The target is an ATP synthase F1 complex delta/epsilon subunit N-terminal domain-containing protein from Ochrophyta.

Target sequence: MLSRSSTVAKTLLSRTRGVAARSFSSEATEAATSVSLNFSVPYESIYEGASVESVIIPGTEGEYGVTANHVPYVAQMKPGILTVQFDATESEQYFVAGGYAVTHANSVTDVVCVEAVKVDDLDASAVSANYEAAKSAAASAASGSQEEAEAQIDMEVNKTMGAALGLTLG

Starting minibinder sequence: SREKRIEFLEKLEEALKKAKDAEEFIESLEEIFEEYEEDFKFAKRYLEFFKLKYGLDEDEDVEEELFTDFLYNLRIALAVAQ

Backbone model:
Amino acid sequence: MLSRSSTVAKTLLSRTRGVAARSFSSEATEAATSVSLNFSVPYESIYEGASVESVIIPGTEGEYGVTANHVPYVAQMKPGILTVQFDATESEQYFVAGGYAVTHANSVTDVVCVEAVKVDDLDASAVSANYEAAKSAAASAASGSQEEAEAQIDMEVNKTMGAALGLTLG
Amino acid sequence: SREKRIEFLEKLEEALKKAKDAEEFIESLEEIFEEYEEDFKFAKRYLEFFKLKYGLDEDEDVEEELFTDFLYNLRIALAVAQ
Repeated sequence: MLSRSSTVAKTLLSRTRGVAARSFSSEATEAATSVSLNFSVPYESIYEGASVESVIIPGTEGEYGVTANHVPYVAQMKPGILTVQFDATESEQYFVAGGYAVTHANSVTDVVCVEAVKVDDLDASAVSANYEAAKSAAASAASGSQEEAEAQIDMEVNKTMGAALGLTLG
Repeated sequence: SREKRIEFLEKLEEALKKAKDAEEFIESLEEIFEEYEEDFKFAKRYLEFFKLKYGLDEDEDVEEELFTDFLYNLRIALAVAQ
């Protein structure tokens, strides 16, 4: 009389419990894995809410990595290489002219720069030529002058960009 | 355009060299960013984070470091833009 009804009720209870267990497992795992990156210069937003595995920041106090669940932090960046790691196999490198990196409690990281360029977009011939021009300008400038200091900065900038390109300058 | 980026960066450098303190520099930045608002829609983000870092480090010695570092970064940005 009721053995068929008993079997159906048992099957329905099994399905309900299975769904709940899967939901809890799945949600907890996905929340911990990525950074939401905002990256901009004054004239362009390079990334807006991009999901990335990590960002390597060239901070003035040292290079550091930002991953999911990183503690809140405010850093000033020095000119150098910022690396965006999208996943285990895909990344992009940017030369940044300094700026700020702000990591929020909710796995959002904001990066702002005055200027940034993909390393792949740097012109090796132009970098070399600019280095030599700065070197010549420094040699022609009066010792201790502002012109000498500015030329020495320009030498250092192009040397840094050249190193990112695999060049050996100076 | 590249010419506008260079012009913008040169104005920032001039304003930094003329400013006597952070408040005068920030006022100059706001004027420059307003002038370039149509072409430089995201400049406000930079200014807000500059103000944030300055406000967190309200020490006179830190103010001088922020200005010196910003000038150096502007020279680098000019080199990149060219």

All structures and outcomes here are computed predictions, not measurements.

The first round changes binder Phe70, a helix 4 residue with no stable target contact, to Ile. Judged against the starting baseline, the variant's predicted hold on the target is looser. It cannot be placed reliably on the target, so contacts offer no explanation, though the ring may support the binder's own fold. Phe70 stays.

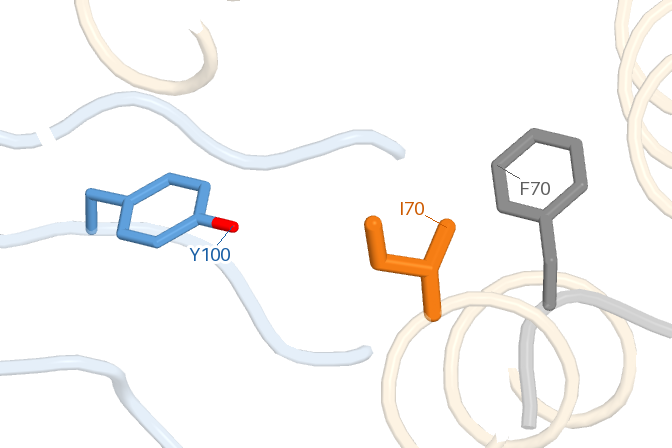
Binder Phe70 to Ile is shown with target Tyr100, with the old side chain gray, the new one orange and the target blue. The close-ups each come from a single predicted structure, whose polar contacts are dashed; only those that persist from model to model count as bonds in the text.

Round two changes Val80 to Leu in helix 4, where the valine rests against target Phe95, Glu115, Val117 and Met161. The substitution raises predicted affinity far above the baseline. Leucine keeps the same partners, and binder Ile76 now also touches target Thr160. The longer side chain probably fills this largely hydrophobic site more completely. Leu80 enters the baseline.

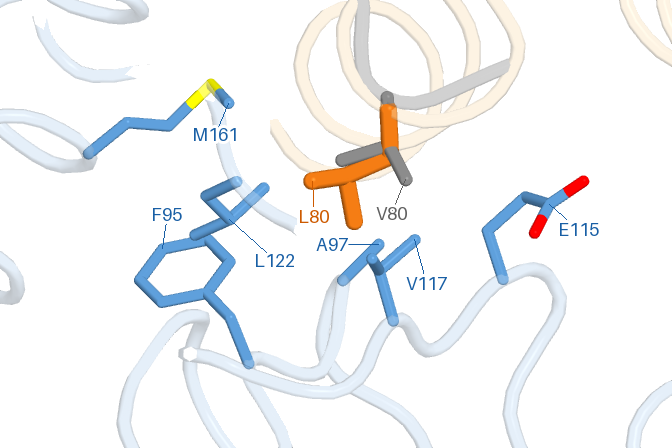
Val80 to Leu, with the old binder laid onto the new pose, is shown with target Phe95, Glu115, Val117 and Met161.

Round three combines Ala43 to Leu and Leu52 to Glu in helix 3. Ala43 touches target Pro42 and shares a backbone hydrogen bond with it, while Leu52 meets target Val74. In silico, affinity falls far below the baseline. The binder shifts, that hydrogen bond disappears, and neither Glu52 nor binder Leu56 holds Val74. A carboxylate plausibly suits this nonpolar spot poorly, but either substitution could contribute, and both are dropped.

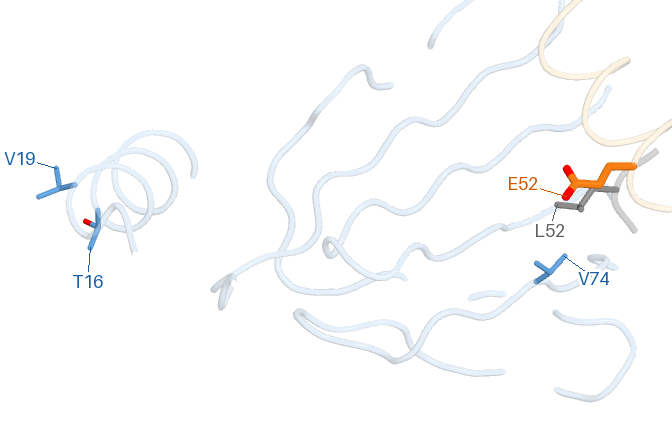
Leu52 to Glu is shown with target Thr16, Val19 and Val74.

Round four pairs Ala43 to Leu, again beside target Pro42, with Asp21 to Thr, at a loop position lacking stable target contact. According to the prediction, the variant binds worse than the baseline. Leu43 keeps the backbone bond this time and Thr21 gains no partner, but binder Leu56 again loses target Val74. The recurrence suggests that bulk at position 43 disturbs the seating of helix 3, although neither round isolates it. The baseline stands.

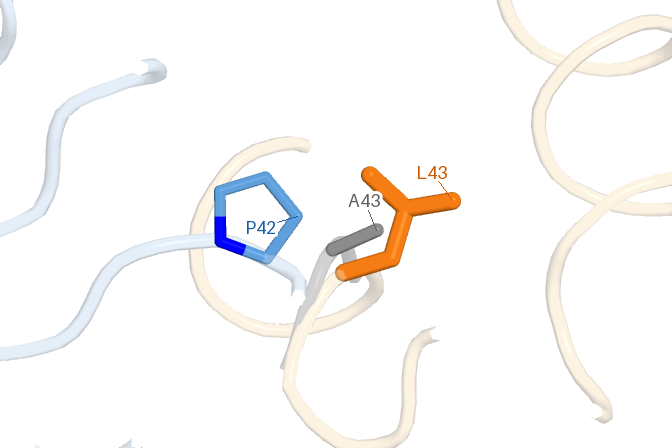
Ala43 to Leu is shown with target Pro42.

Round five changes Phe49 to Asn and Ile76 to Arg. From helix 3, Phe49 covers target Tyr100, Val102, Asp110 and Val112; from helix 4, Ile76 meets target Pro79, Phe95, Ala97, Val157 and Thr160. The pair is expected to leave the binder binding far less tightly. No dependable bound arrangement emerges. Polar side chains in two mostly hydrophobic patches probably shed water without adequate compensation. Neither is kept.

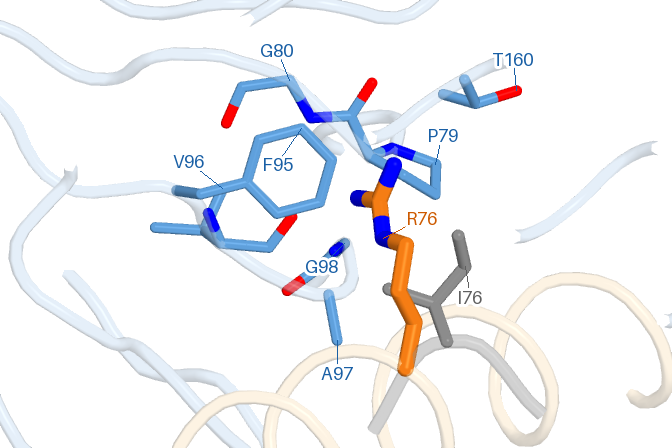
Ile76 to Arg, with the variant laid onto the earlier pose, is shown with target Pro79, Phe95, Ala97 and Thr160.

Round six changes Phe42 to Asn in helix 3, where the ring lies along target Ser40 and Pro42 through Ser45. Against the baseline, the modelled hold is looser. Asparagine retains the backbone bond to target Pro42 and adds hydrogen bonds to Ser45 and the backbones of Val41 and Glu44. However, it covers less of the loop, and binder Arg45 loses its salt bridge to target Glu48. The new hydrogen bonds apparently cannot replace aromatic packing, and Phe42 stays.

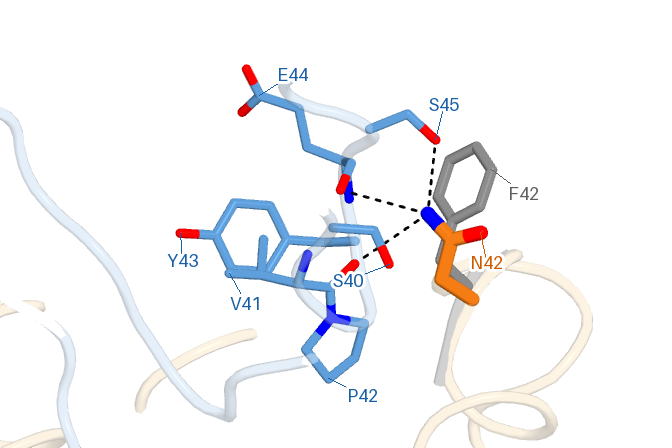
Phe42 to Asn is shown with target Ser40 through Ser45.

Round seven changes Arg5 to Ile and Phe8 to Gln in helix 1. Arg5 lies against target Tyr43, hydrogen bonds to it and forms a salt bridge with target Glu115; Phe8 touches target Pro42. Together the substitutions lower computed affinity far below the baseline. Ile5 keeps only the packing against Tyr43, and Gln8 has no lasting partner. Both the lost charge pair and the lost ring may matter. Neither substitution is retained.

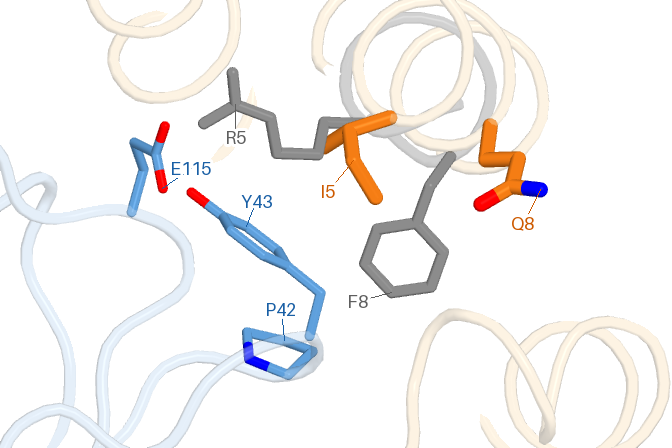
Arg5 to Ile and Phe8 to Gln are shown with target Pro42, Tyr43 and Glu115.

Round eight changes binder Glu48 to Asp and Tyr54 to Leu, at helix 3 positions without persistent target contacts. In silico, affinity is about on par with the baseline. The new residues also stay out of contact, which probably explains the tolerance, although binder Asp69 gains a hydrogen bond to target Gln76. The baseline is unchanged.

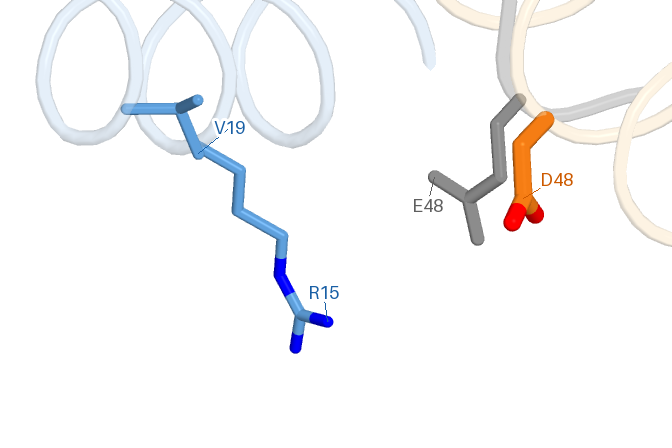
Binder Glu48 to Asp is shown with target Arg15 and Val19.

Round nine combines Arg5 to Met, beside target Tyr43 and Glu115, with Tyr72 to Phe in helix 4. Tyr72 touches target Pro79, Glu156 and Val157 and hydrogen bonds to Thr160 and the Glu156 backbone. The prediction has this variant binding far worse than the baseline. Phe72 meets target Pro79, Ile153 and Glu156 without those bonds, while Met5 touches target Pro42 and Tyr43 without a salt bridge. Binder Phe8 and Ala43 also lose Pro42. The parallel with round seven casts suspicion on removing the arginine. Both substitutions are dropped.

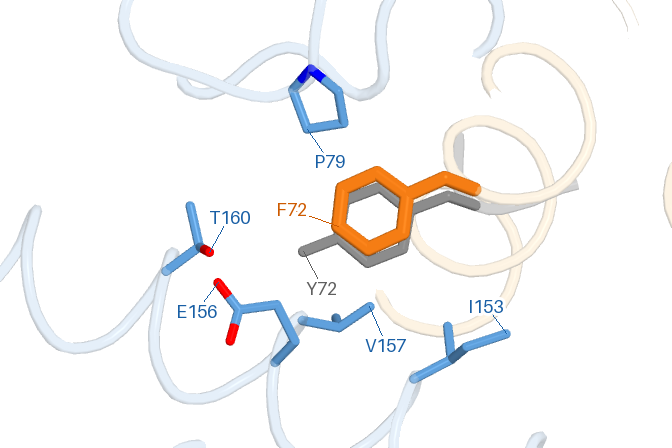
Tyr72 to Phe is shown with target Pro79, Ile153, Glu156, Val157 and Thr160.

Round ten changes Leu9 to Tyr and Ile76 to Val. Leu9, in helix 1, only grazes target Val114 and Glu115, while Ile76 occupies the patch around target Phe95. The pair is expected to leave the binder binding more tightly. Tyr9 lies against both neighbours and hydrogen bonds to Glu115 and the Val114 backbone. Val76 keeps its hydrophobic partners, giving up only target Thr160, and binder Asp69 bonds to target Gln76. Tyrosine's reach and hydroxyl offer a plausible reason, though its effect is not isolated. Both substitutions join the baseline.

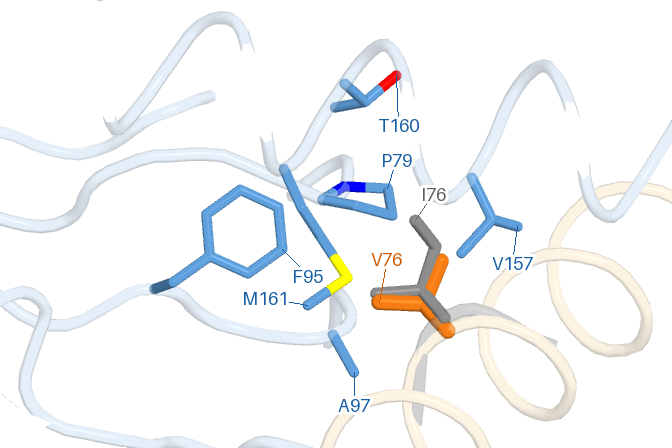
Ile76 to Val is shown with target Pro79, Phe95, Ala97, Val157 and Thr160.

Round eleven changes Phe8 to Tyr, beside target Pro42, and Asn73 to Met, where helix 4 meets target Pro79 and Ala97. Judged against the baseline, the predicted hold is looser. Tyr8 still touches Pro42, but Met73 trades Pro79 for target Gly98 and Val114, and binder Ala43 loses its backbone bond. The longer methionine may unsettle nearby packing, although the added hydroxyl could also contribute. Neither is kept.

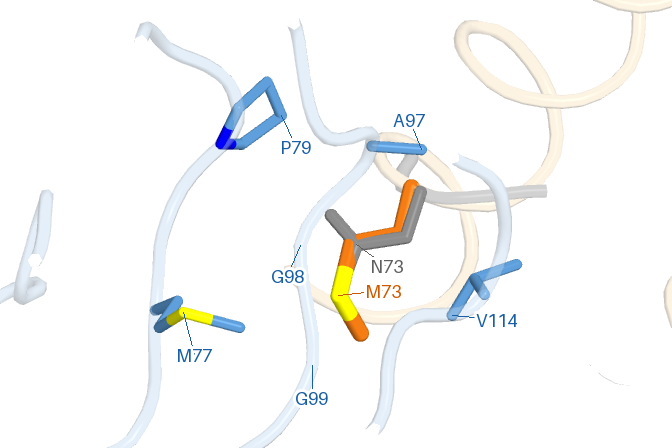
Asn73 to Met is shown with target Pro79, Ala97, Gly98 and Val114.

Round twelve changes Ala81 to Gly near the end of helix 4, where alanine just brushes target Glu115. This lowers modelled affinity far below the baseline. Gly81 skims target Val114, the binder shifts, its Tyr9 loses Glu115, and its Lys41 loses a backbone bond to target Pro42. Glycine favors helices much less than alanine does, so a loosened helix end may be responsible. Ala81 stays.

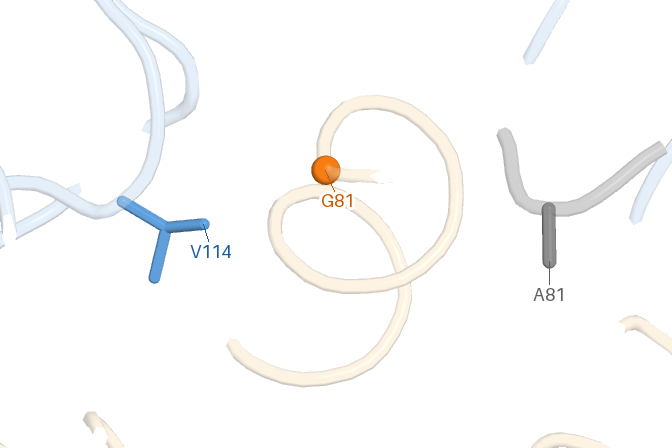
Ala81 to Gly, with the old binder laid onto the new pose, is shown with target Val114.

Round thirteen changes Phe40 to Leu, in a loop against target Pro42 and Tyr43, and Leu56 to Ala, where helix 3 touches target Val74. In silico, affinity declines relative to the baseline. Leu40 keeps both partners, whereas Ala56 no longer reaches Val74. Reduced nonpolar coverage at either site is a likely cause, and the baseline stands.

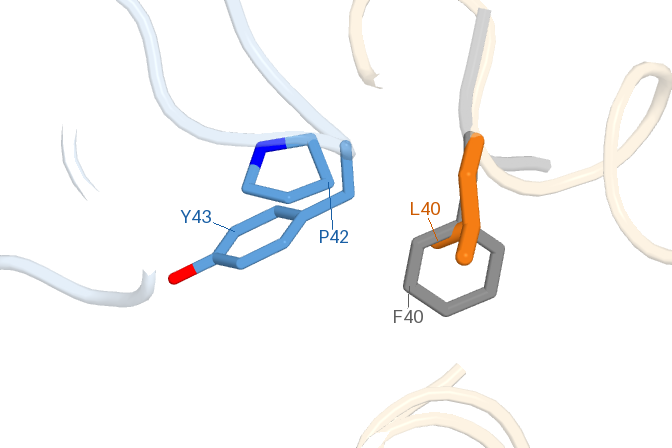
Phe40 to Leu is shown with target Pro42 and Tyr43.

Round fourteen changes Phe42 to Leu, along target Pro42 through Ser45, and Leu80 to Gln, against target Phe95, Glu115, Val117 and Met161. According to the prediction, the variant binds far worse than the baseline. Its position on the target is too uncertain to read contacts from. Removing a ring and making a hydrophobic anchor polar could each be costly, as rounds six and two suggest. Both are discarded.

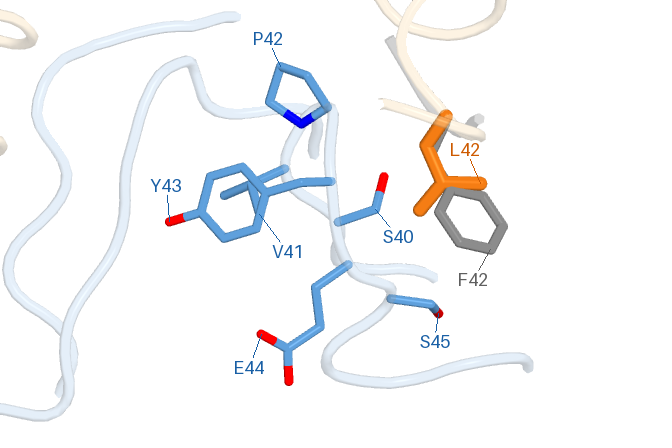
Phe42 to Leu is shown with target Ser40 through Ser45.

Round fifteen changes only Arg5, the partner of target Tyr43 and Glu115, to Tyr. This is expected to leave the binder binding far less tightly. Tyr5 still rests on Tyr43, but the salt bridge is gone and binder Tyr9 also loses Glu115. Ile, Met and Tyr all preserve contact with Tyr43 yet appear in much poorer variants, which points to the positive charge as the important feature. Arg5 stays.

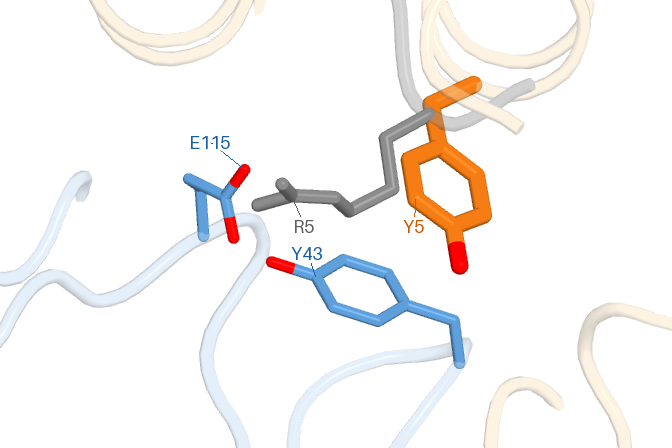
Arg5 to Tyr is shown with target Tyr43 and Glu115.

Round sixteen changes Arg75 to Asn in helix 4, where arginine touches Ile153 and pairs with Asp154 on a target helix. Compared with the baseline, the computed hold is looser. Asn75 keeps Ile153 but loses the salt bridge, and binder Tyr72 slips off target Glu156 and Val157. A long, positive side chain probably helps hold these helices together. Arg75 stays.

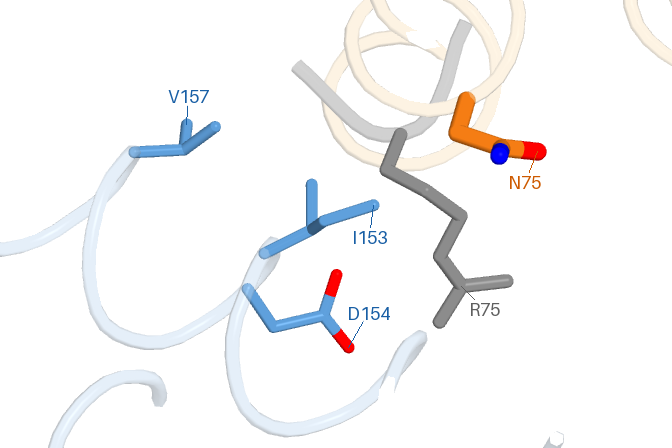
Arg75 to Asn is shown with target Ile153, Asp154 and Val157.

Round seventeen changes Lys17 to Val in helix 1 and Tyr46 to Met in helix 3. Lys17 pairs with target Glu150, while Tyr46 covers target Tyr100 and Val112 through Val114. The substitutions keep predicted affinity near the baseline. Val17 loses the salt bridge, and Met46 keeps every partner but Cys113. Binder Phe49 and Lys53 lose some contacts while Arg45 and Phe70 gain others, so gains may offset losses. Neither substitution is adopted.

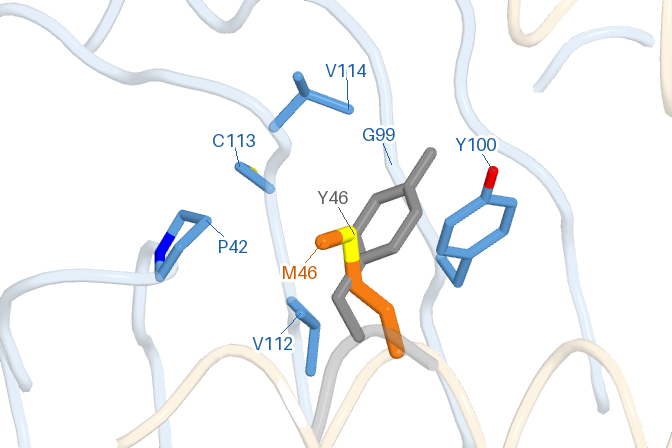
Tyr46 to Met is shown with target Tyr100, Val112, Cys113 and Val114.

Round eighteen combines Phe40 to Met, against target Pro42 and Tyr43, with Tyr72 to Phe. Here Tyr72 touches target Pro79, Ile153, Glu156 and Val157 and hydrogen bonds to Thr160. In silico, affinity improves over the baseline. Met40 keeps both partners, Phe72 retains Pro79, Glu156 and Val157, and binder Tyr46 adds target Gly99. Flexible methionine may fit the target loop better, but the contacts do not reveal which substitution helps. The hydroxyl at position 72 seems dispensable, reinforcing the suspicion about losing Arg5 in round nine. Both substitutions are kept.

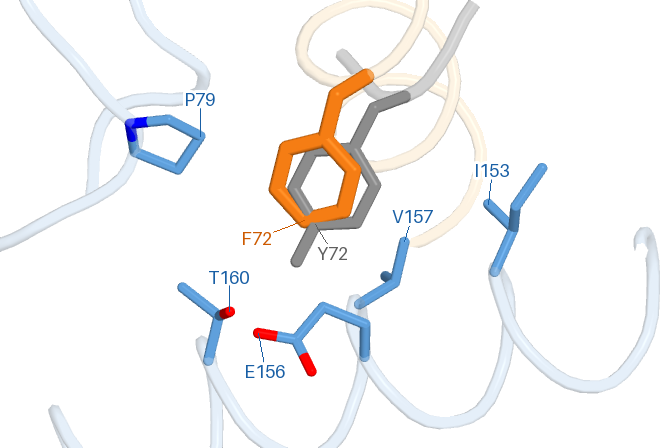
Tyr72 to Phe is shown with target Pro79, Ile153, Glu156, Val157 and Thr160.

The best design overall carries Leu9 to Tyr, Phe40 to Met, Tyr72 to Phe, Ile76 to Val and Val80 to Leu. It is predicted to bind far better than the starting design, with a confidently modelled interface.

Final sequence: SREKRIEFYEKLEEALKKAKDAEEFIESLEEIFEEYEEDMKFAKRYLEFFKLKYGLDEDEDVEEELFTDFLFNLRVALALAQ

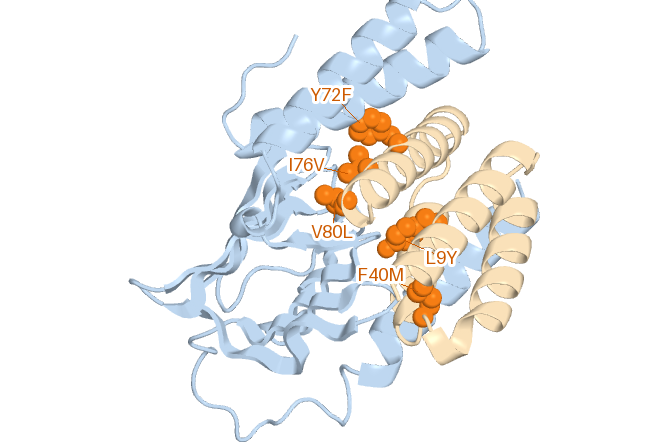
The final complex shows the target in pale blue, the binder in pale orange and the side chains that differ from the start as orange spheres.

The predictions favor a binder whose helix 4 presents hydrophobic side chains to the target surface around Pro79, Phe95, Val157 and Met161: leucine at position 80, a compact branched residue at 76 and an aromatic ring at 72. At the target's Pro42 and Tyr43 loop, they favor binder Phe42, a sizeable nonpolar residue such as Met40 and a small Ala43, with backbone hydrogen bonds from positions 41 to 43 intact. Further along helix 3, binder positions 46 and 49 supply nonpolar packing around target Tyr100, and Leu52 and Leu56 cover target Val74.

Among polar contacts, the predictions favor binder Arg5 and Tyr9 converging on target Glu115, and binder Arg75 pairing with target Asp154; the salt bridge from binder Lys17 appears less important. They disfavor neutral replacements for those arginines, glycine at 81, isoleucine in place of Phe70, and polar side chains at the hydrophobic anchors, even when these bring new hydrogen bonds.